The surface that the binder covers on this fungal STI1 domain-containing protein is mostly helical, bordered by a stretch of loop, and mixes leucines and isoleucines with glutamines and a glutamate. Against it sits an 82-residue, three-helix minibinder.

Target sequence: MAVHEAEKDADRCIELDSTFVRGYIRKAAVQLIKREFTEAIDTLKLAQEHDKDGKCSREIQQQLMKAYSAMNPTGNGESQEEVLKRAAQDPEVQRILSDPVMQQILQQMQADPKAAQEHLKNPQVAANIRKLMSAGIIRMA

Starting binder: QSLLEFFIDFFAKAEKYSGRFDKETRRFLREAQAAAKKLKALEAAGESPEERRKLTVNLMLLFLYNMNVLRRVLAELAAEAQ

Backbone model:
């Protein structure tokens, strides 16, 4: 299949030249598709070590951010399904998401991110948003 | 606009970009659309208030997850256009 062939190609590139930065980037991309996030981060750090000139720095950083975002904020490589199931059963998350005022605020976040920032001036809204972030549901940065 | 109408409109928008989603995100989008259809049927019947509440919370979760992914995809498209 395409993923299996891409993996073999990436491994072959690294075998031919272990300092070929783009070989590591290709391997990390395959690892991200396979949801091997810890392995992808390790591979991207190797790419960084070989990128002495920094010519691939932006691409490596973008892929690192993809990998960290897939793992964080819940840590530990937990799948998105596991995050959503745990959040759905959290009584505080249920309370926040059942609140019509919070539902309206969260709808606004999709249409107008600046409106979301204004709501953070209200301490209770900020606490609710922080709870949703720590539960892995919202990523603000 | 009702909350249910909002969900339906948002997930239709997200579907336009689903070619850029990973497999798990596409599955969650399909689950969200199925849940919205079920909620619509339950609201029309006027029954099952506890199930409607649970579906609403689940739809809020799926909306927030897909909003995060859609935001990232749109930023990537903007960067590619530069």

The structures and binding changes that follow all come from computer prediction, and none is measured in the lab. Each design mutates the running best, initially the starting binder. Mutated residues always belong to the binder, and the partners they touch belong to the target.

We begin on helix 3 with T56S+V57Y+N68Y. T56 grazes the target's Q103, V57 rests on L97, and N68 lies against I138 while hydrogen bonding to the backbone of I137. Benchmarked against the running best, the variant ranks far lower for predicted binding and has no reliable pose. Two bulky tyrosines may crowd the interface, but no single mutation can be blamed.

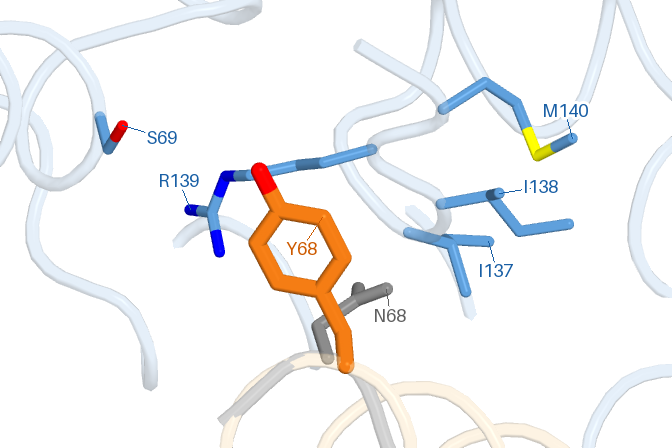
N68Y laid onto the earlier pose near I137, I138 and R139, with the old side chain gray, the new one orange and target residues blue. In every panel, a dashed line is a polar contact in that particular model; the text goes by what most predictions agree on, which may be fewer bonds.

E24D shortens a helix 2 side chain that touches the target's Q80 and hydrogen bonds to the backbone of E81. The variant's modelled grip on the target loosens sharply, and no convincing complex forms. Aspartate keeps the charge with less reach, though without a pose it is unclear whether reach is the problem.

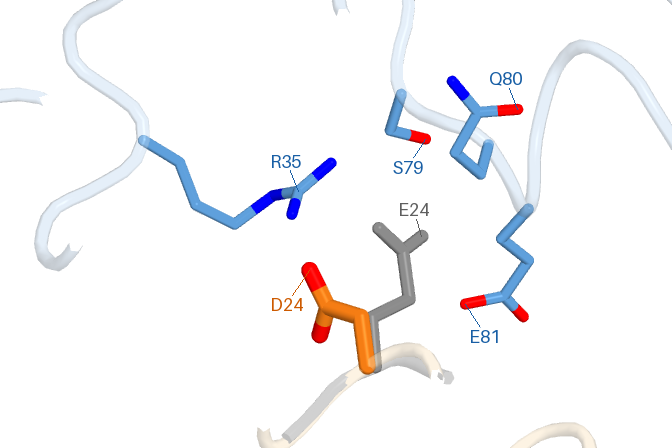
E24D laid onto the earlier pose beside the target's Q80 and E81.

L64E changes a helix 3 leucine nestled among the target's L106, I137 and I138. It is predicted to render the binder far less potent at binding, with no dependable placement. The likely reason is the cost of stripping water from a carboxylate and burying it among hydrocarbon side chains.

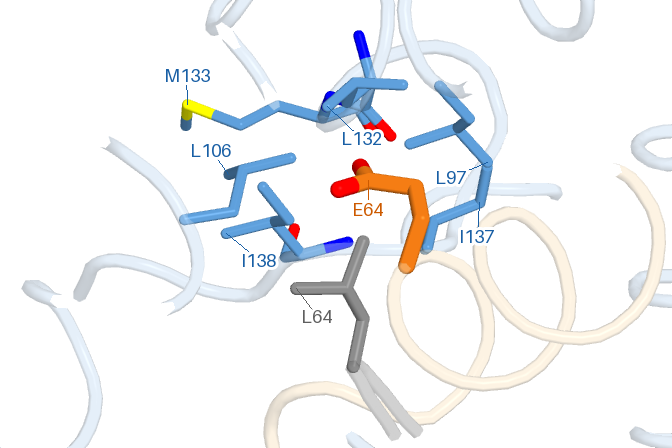
L64E laid onto the earlier pose among the target's L106, I137 and I138.

E5A removes a helix 1 glutamate that has no steady partner on the target. Computed affinity rises, and this variant becomes the running best. The alanine makes no lasting contact either, and the binder's L61 loses touch with A87, so the contacts do not explain the gain. Alanine's preference for helices might contribute.

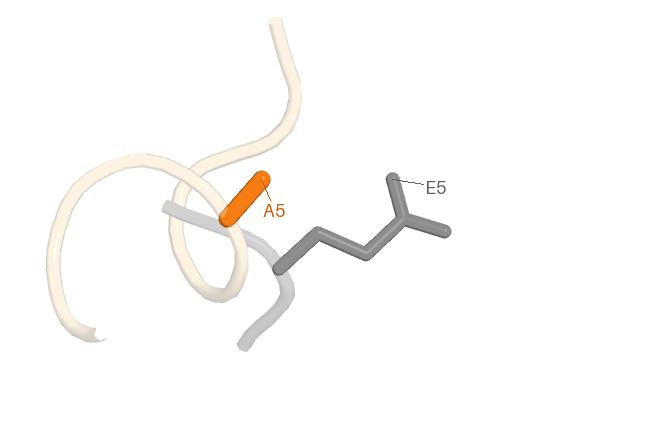
E5A, with no target residue close enough to draw.

In F6R+A79E, the helix 1 phenylalanine lies against the target's Q107, while A79 on helix 3 has no regular contact. The pair leaves the predicted hold much looser. The binder shifts, R6 only brushes Q107, and its F10, E24 and N68 lose contacts with Q110, Q80 and the I137 backbone, respectively. E79 finds no partner. Losing the flat ring may unseat helix 1, which fresh packing on A87 and V83 apparently cannot offset.

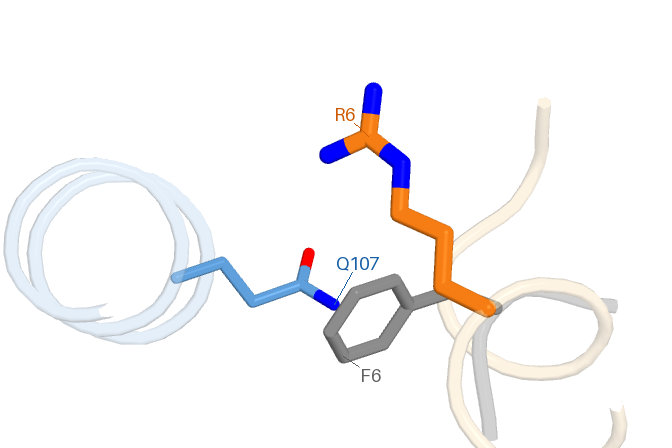
F6R beside the target's Q107, with the old binder laid onto the new pose.

L64F+R71I alters the leucine that meets L106, I137 and I138, along with a helix 3 arginine that hydrogen bonds to the target's M109 backbone. The variant shows greatly reduced binding in the prediction and cannot be placed with confidence. Phenylalanine may be too large for the site, and isoleucine cannot make the arginine's bond; either could be responsible.

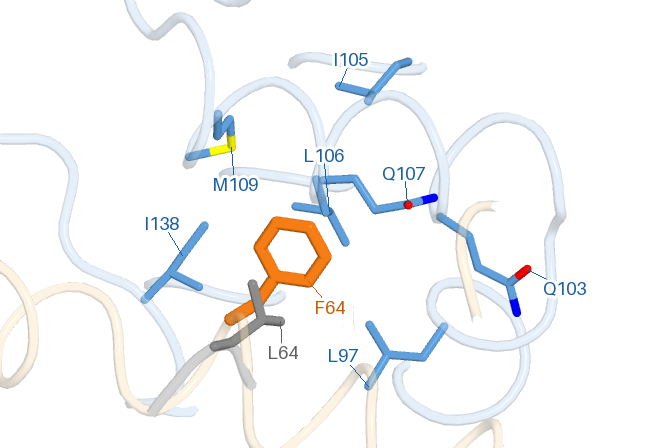
L64F laid onto the earlier pose near the target's L106, M109 and I138.

F6D+R72W replaces the ring on the target's Q107 and a helix 3 arginine with no stable contact. It ranks far below the running best for predicted binding, and its pose is uncertain. Aspartate offers little packing surface and is a poor helix former, although the added tryptophan could also be at fault.

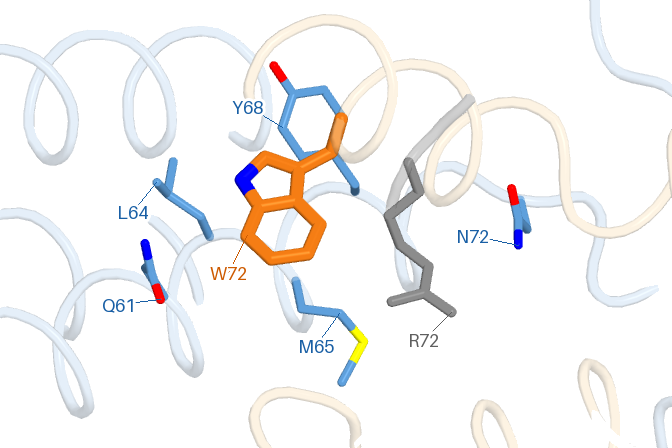
R72W near the target's M65, Y68 and N72.

E24D+L61I comes next. E24 touches the target's Q80 and bonds to the E81 backbone, but also sits near E81's like charge; L61, on helix 3, contacts A88, L97 and I137. The modelled grip tightens, and both mutations are carried forward. D24 has no steady contact, while I61 keeps the leucine's partners and adds L84. A better hydrophobic fit and less repulsion are plausible reasons. Since E24D alone fared so badly earlier, its effect seems to depend on context, here L61I and the inherited E5A.

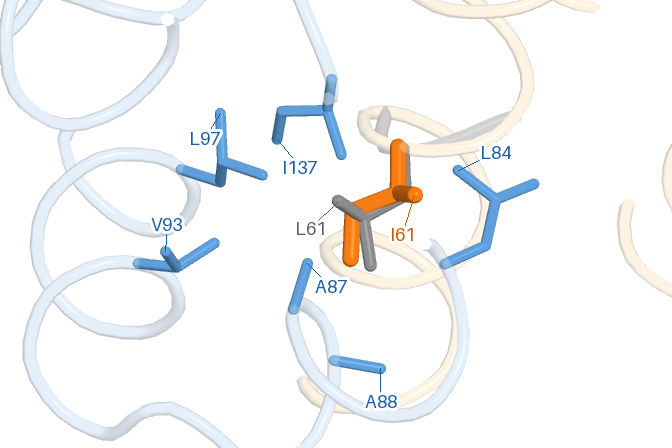
L61I among the target's L84, A88, L97 and I137.

K13Y+F63Y changes a helix 1 lysine that skims the target's Q110 and a helix 3 phenylalanine seated against L106, Q107 and Q110. The pair is expected to make the binder much less potent at binding, and no trustworthy pose emerges. There may be no room for a hydroxyl at 63, or the new ring at 13 may interfere.

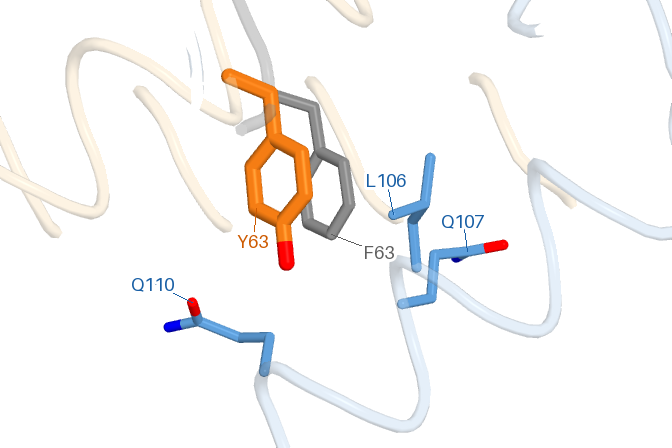
F63Y beside the target's L106, Q107 and Q110.

F63H tests that same phenylalanine, on L106, Q107 and Q110, by itself. Predicted affinity falls steeply, and the binder has no well-defined position. Histidine is still a flat ring, but smaller and more polar, which suggests that this spot needs a broad nonpolar face.

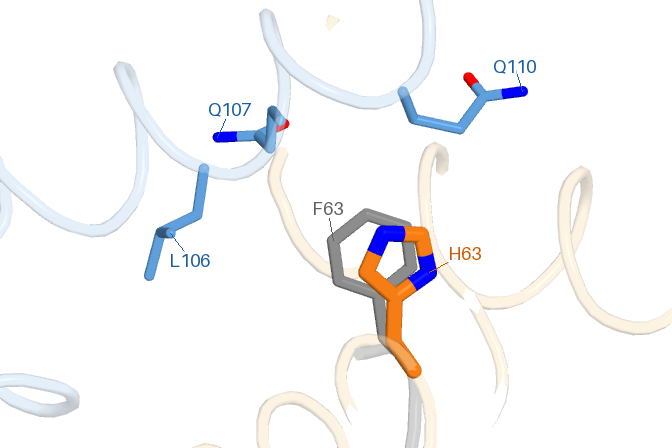
F63H laid onto the earlier pose beside the target's L106, Q107 and Q110.

F6L likewise isolates the phenylalanine resting on the target's Q107. It leaves the computed hold far looser, again without a credible pose. Leucine is hydrophobic too, so the ring's shape probably matters, whether for lying along the glutamine or for packing the binder's own helices.

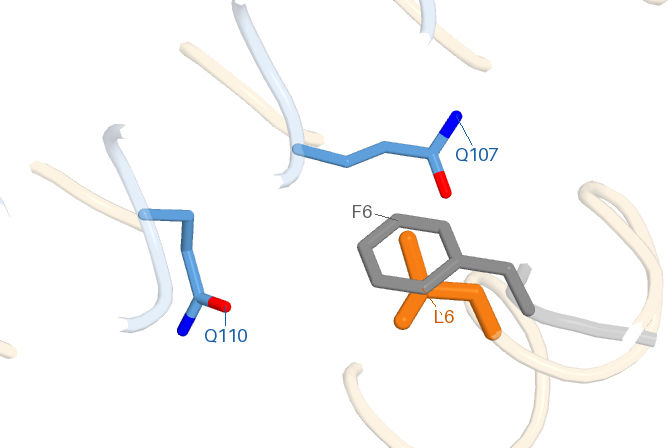
F6L near the target's Q107 and Q110.

F6Y+M60I changes that ring on Q107 together with a helix 3 methionine that spans the target's L97, Q103 and L106. The variant shows much weaker predicted binding. In a shifted pose, Y6 has no steady partner, I60 misses L106, and the binder's F63 comes away from L106 and Q107, although new contacts form with V93 and Q110. Isoleucine may lack methionine's flexible reach, or the hydroxyl may displace helix 1.

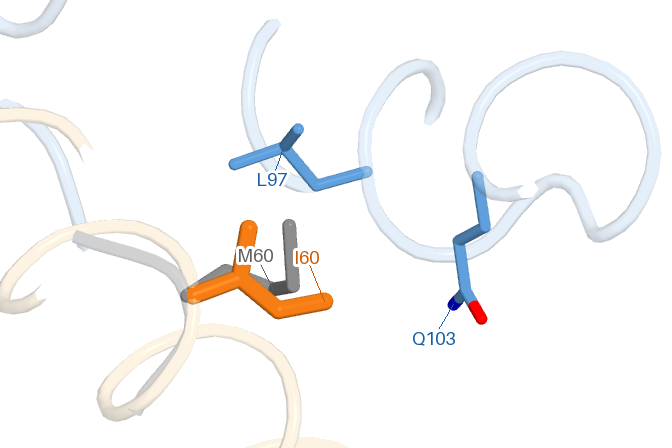
M60I beside the target's L97 and Q103, with the old binder laid onto the new pose.

In F28H+L64V, the helix 2 phenylalanine covers the target's Q80, E81 and L84, and the leucine sits among L106, I137 and I138. The variant ranks higher for predicted binding and becomes the running best. H28 hydrogen bonds to E81 while still touching L84, and V64 keeps the leucine's partners. The binder's Y65 gains a backbone-to-backbone bond with I137 and D24 meets Q80, though some packing on L84, L97 and Q107 goes. Histidine may suit this partly polar edge, and valine may let helix 3 settle closer; their contributions cannot be separated.

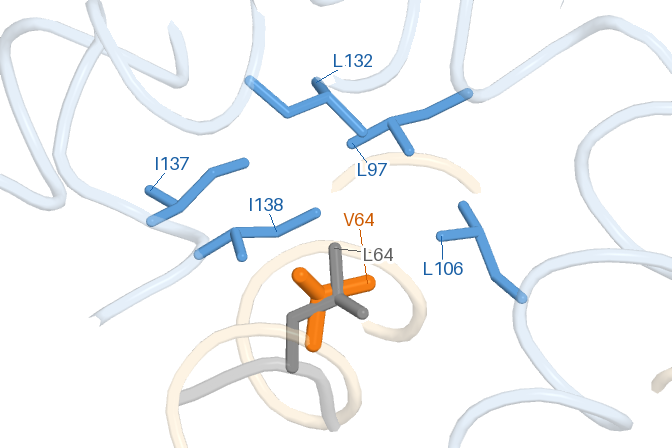
L64V among the target's L106, I137 and I138.

Y65F removes the hydroxyl from a helix 3 tyrosine that contacts the target's Q80, L84, I137 and R139 and hydrogen bonds to the latter two. The modelled grip neither tightens nor loosens appreciably, so tyrosine stays. F65 loses R139 but keeps the rest, including the backbone bond to I137, and picks up P73, while the binder's M67 reaches I138. The ring seems to matter more than its hydroxyl.

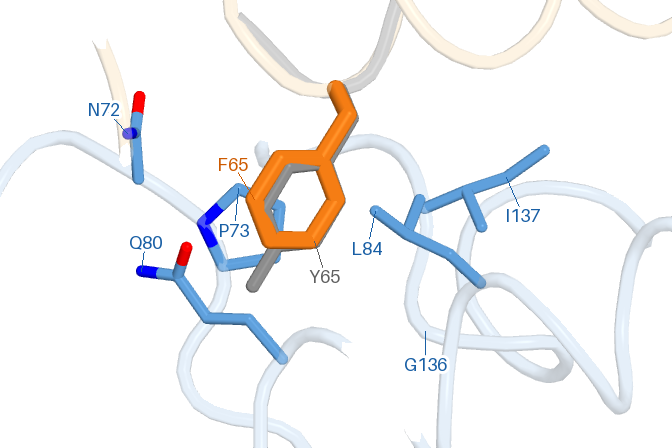
Y65F near the target's P73, Q80, L84 and I137, with the old binder laid onto the new pose.

H28K+V64T replaces the histidine that bonds to E81 and touches L84, and the valine against L106, I137 and I138. It is predicted to render the binder far less potent at binding, with no secure pose. Lysine could in principle pair with E81, but gives up the ring. Threonine is valine's size, yet brings a hydroxyl into an oily site. Either change might be costly.

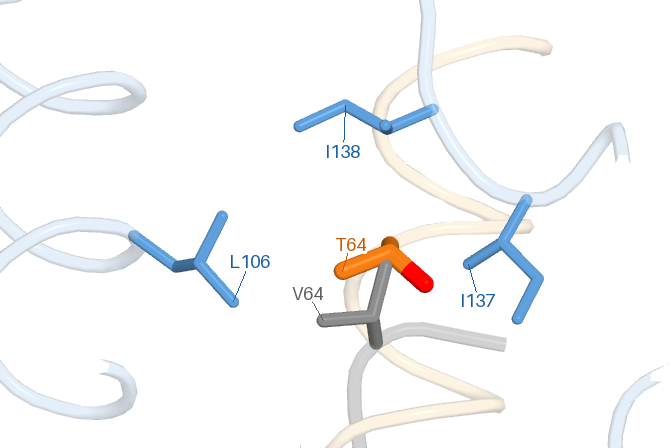
V64T beside the target's L106, I137 and I138.

For D24S+F63L, the aspartate currently touches the target's Q80, and the phenylalanine lies on Q107 and Q110. Computed affinity falls, though less drastically. S24 hydrogen bonds to Q80 and the binder's V57 regains L97, but L63 retains only Q110. The lost coverage of Q107 is the likelier cause, in keeping with the other replacements at 63.

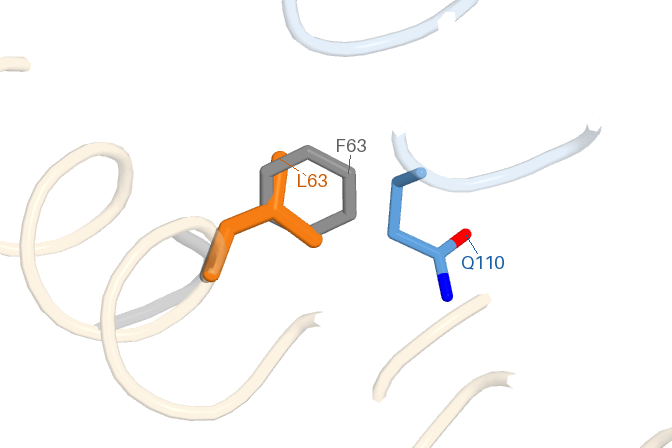
F63L beside the target's Q110, with the old binder laid onto the new pose.

V57Q+M60K+Y65T runs along helix 3, where V57 touches the target's Q94, M60 spans L97, Q103 and L106, and Y65 meets Q80, L84, I137 and R139. It leaves the predicted hold far looser, and no reliable complex results. Putting a charge beside two leucines while removing a large ring probably strips away too much nonpolar packing.

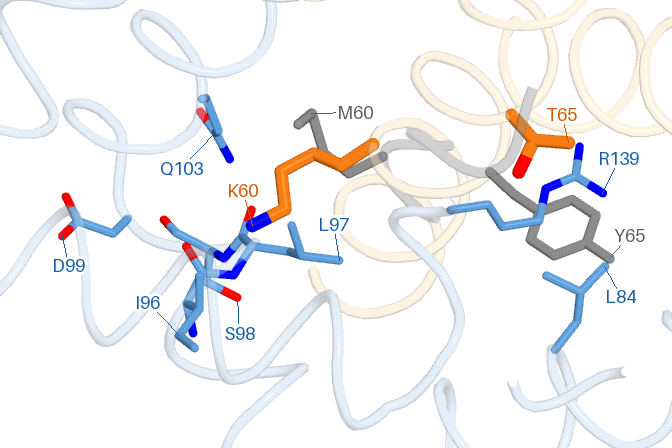
Y65T and M60K laid onto the earlier pose near the target's L84, L97, Q103 and R139.

F6H+V64W returns to the ring on Q107 and the valine among L106, I137 and I138. The variant shows greatly reduced binding in the model. H6 stays on Q107 and hydrogen bonds to Q110, while W64 keeps L106 and I138 but trades I137 for Q110. The binder's F10, F63 and Y65 lose packing on Q110, Q107 and I137, respectively. Tryptophan may prop the surfaces apart, though histidine could share the blame.

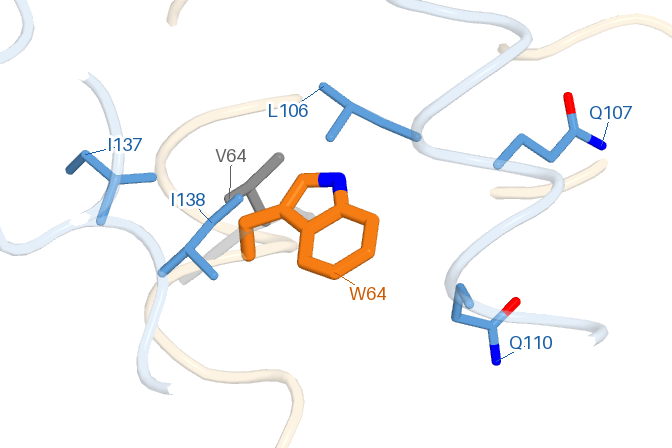
V64W near the target's L106, Q110, I137 and I138.

L3N+D22P+K38R changes a helix 1 leucine on the target's Q103, plus a loop aspartate and a helix 2 lysine that both lack steady partners. Against the running best, it ranks higher for predicted binding and is kept. N3 hydrogen bonds to Q103, Q107 and the P100 backbone, and P22 settles against M65, Y68 and S69 of the target; R38 makes no lasting contact. The binder's F7 reaches Q107 and H28 bonds to Q80, although Y65 loses R139 and R20 nears the like-charged K45. Asparagine plausibly suits the glutamines, and proline may stiffen the loop while widening the footprint, but neither is tested alone.

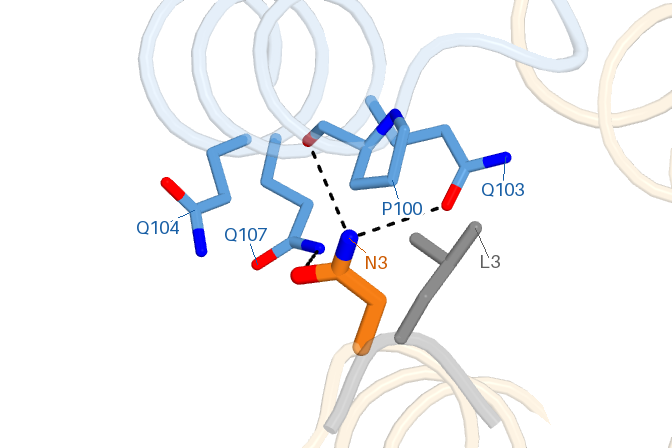
L3N near the target's P100, Q103 and Q107, with the old binder laid onto the new pose.

That design is the overall best, carrying L3N+E5A+D22P+E24D+F28H+K38R+L61I+L64V. Its interface is modelled with confidence, and its predicted binding is far better than the starting binder's.

Final binder: QSNLAFFIDFFAKAEKYSGRFPKDTRRHLREAQAAAKRLKALEAAGESPEERRKLTVNLMILFVYNMNVLRRVLAELAAEAQ

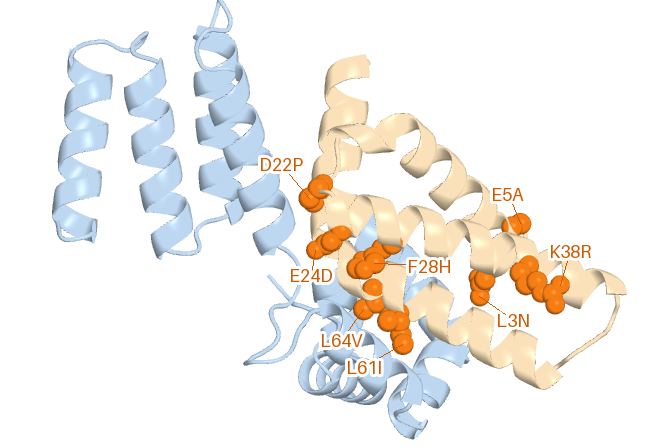
The whole final complex, with the target pale blue, the binder pale orange and side chains that differ from the start as orange spheres.

What the predictions favor is a closely fitted nonpolar center on helix 3. Binder positions 60, 61 and 64, best filled here by methionine, isoleucine and valine, cover the target's L97, L106, I137 and I138. Position 64 appears to want a modest aliphatic side chain, since every design with a charge, hydroxyl or ring there fares badly. Phenylalanines at 6 and 63 lie along Q107, with 63 also meeting L106 and Q110, and no replacement tried at either position holds up. At 65, tyrosine and phenylalanine serve about equally against Q80 and L84.

Around that center, the predictions favor polar partners: asparagine at 3 for Q103 and Q107, and histidine at 28 and arginine at 27 for E81. Proline at 22 adds packing near the target's Y68. Most of these choices arrive in combination or go untested, so they are less certain. The final model also has the binder's R71 bonding to the backbone of M109 and Q110, and its R72 and E76 forming salt bridges with D42 and K45. The changes to avoid are burying polar groups in the center, overfilling it, and giving up either phenylalanine.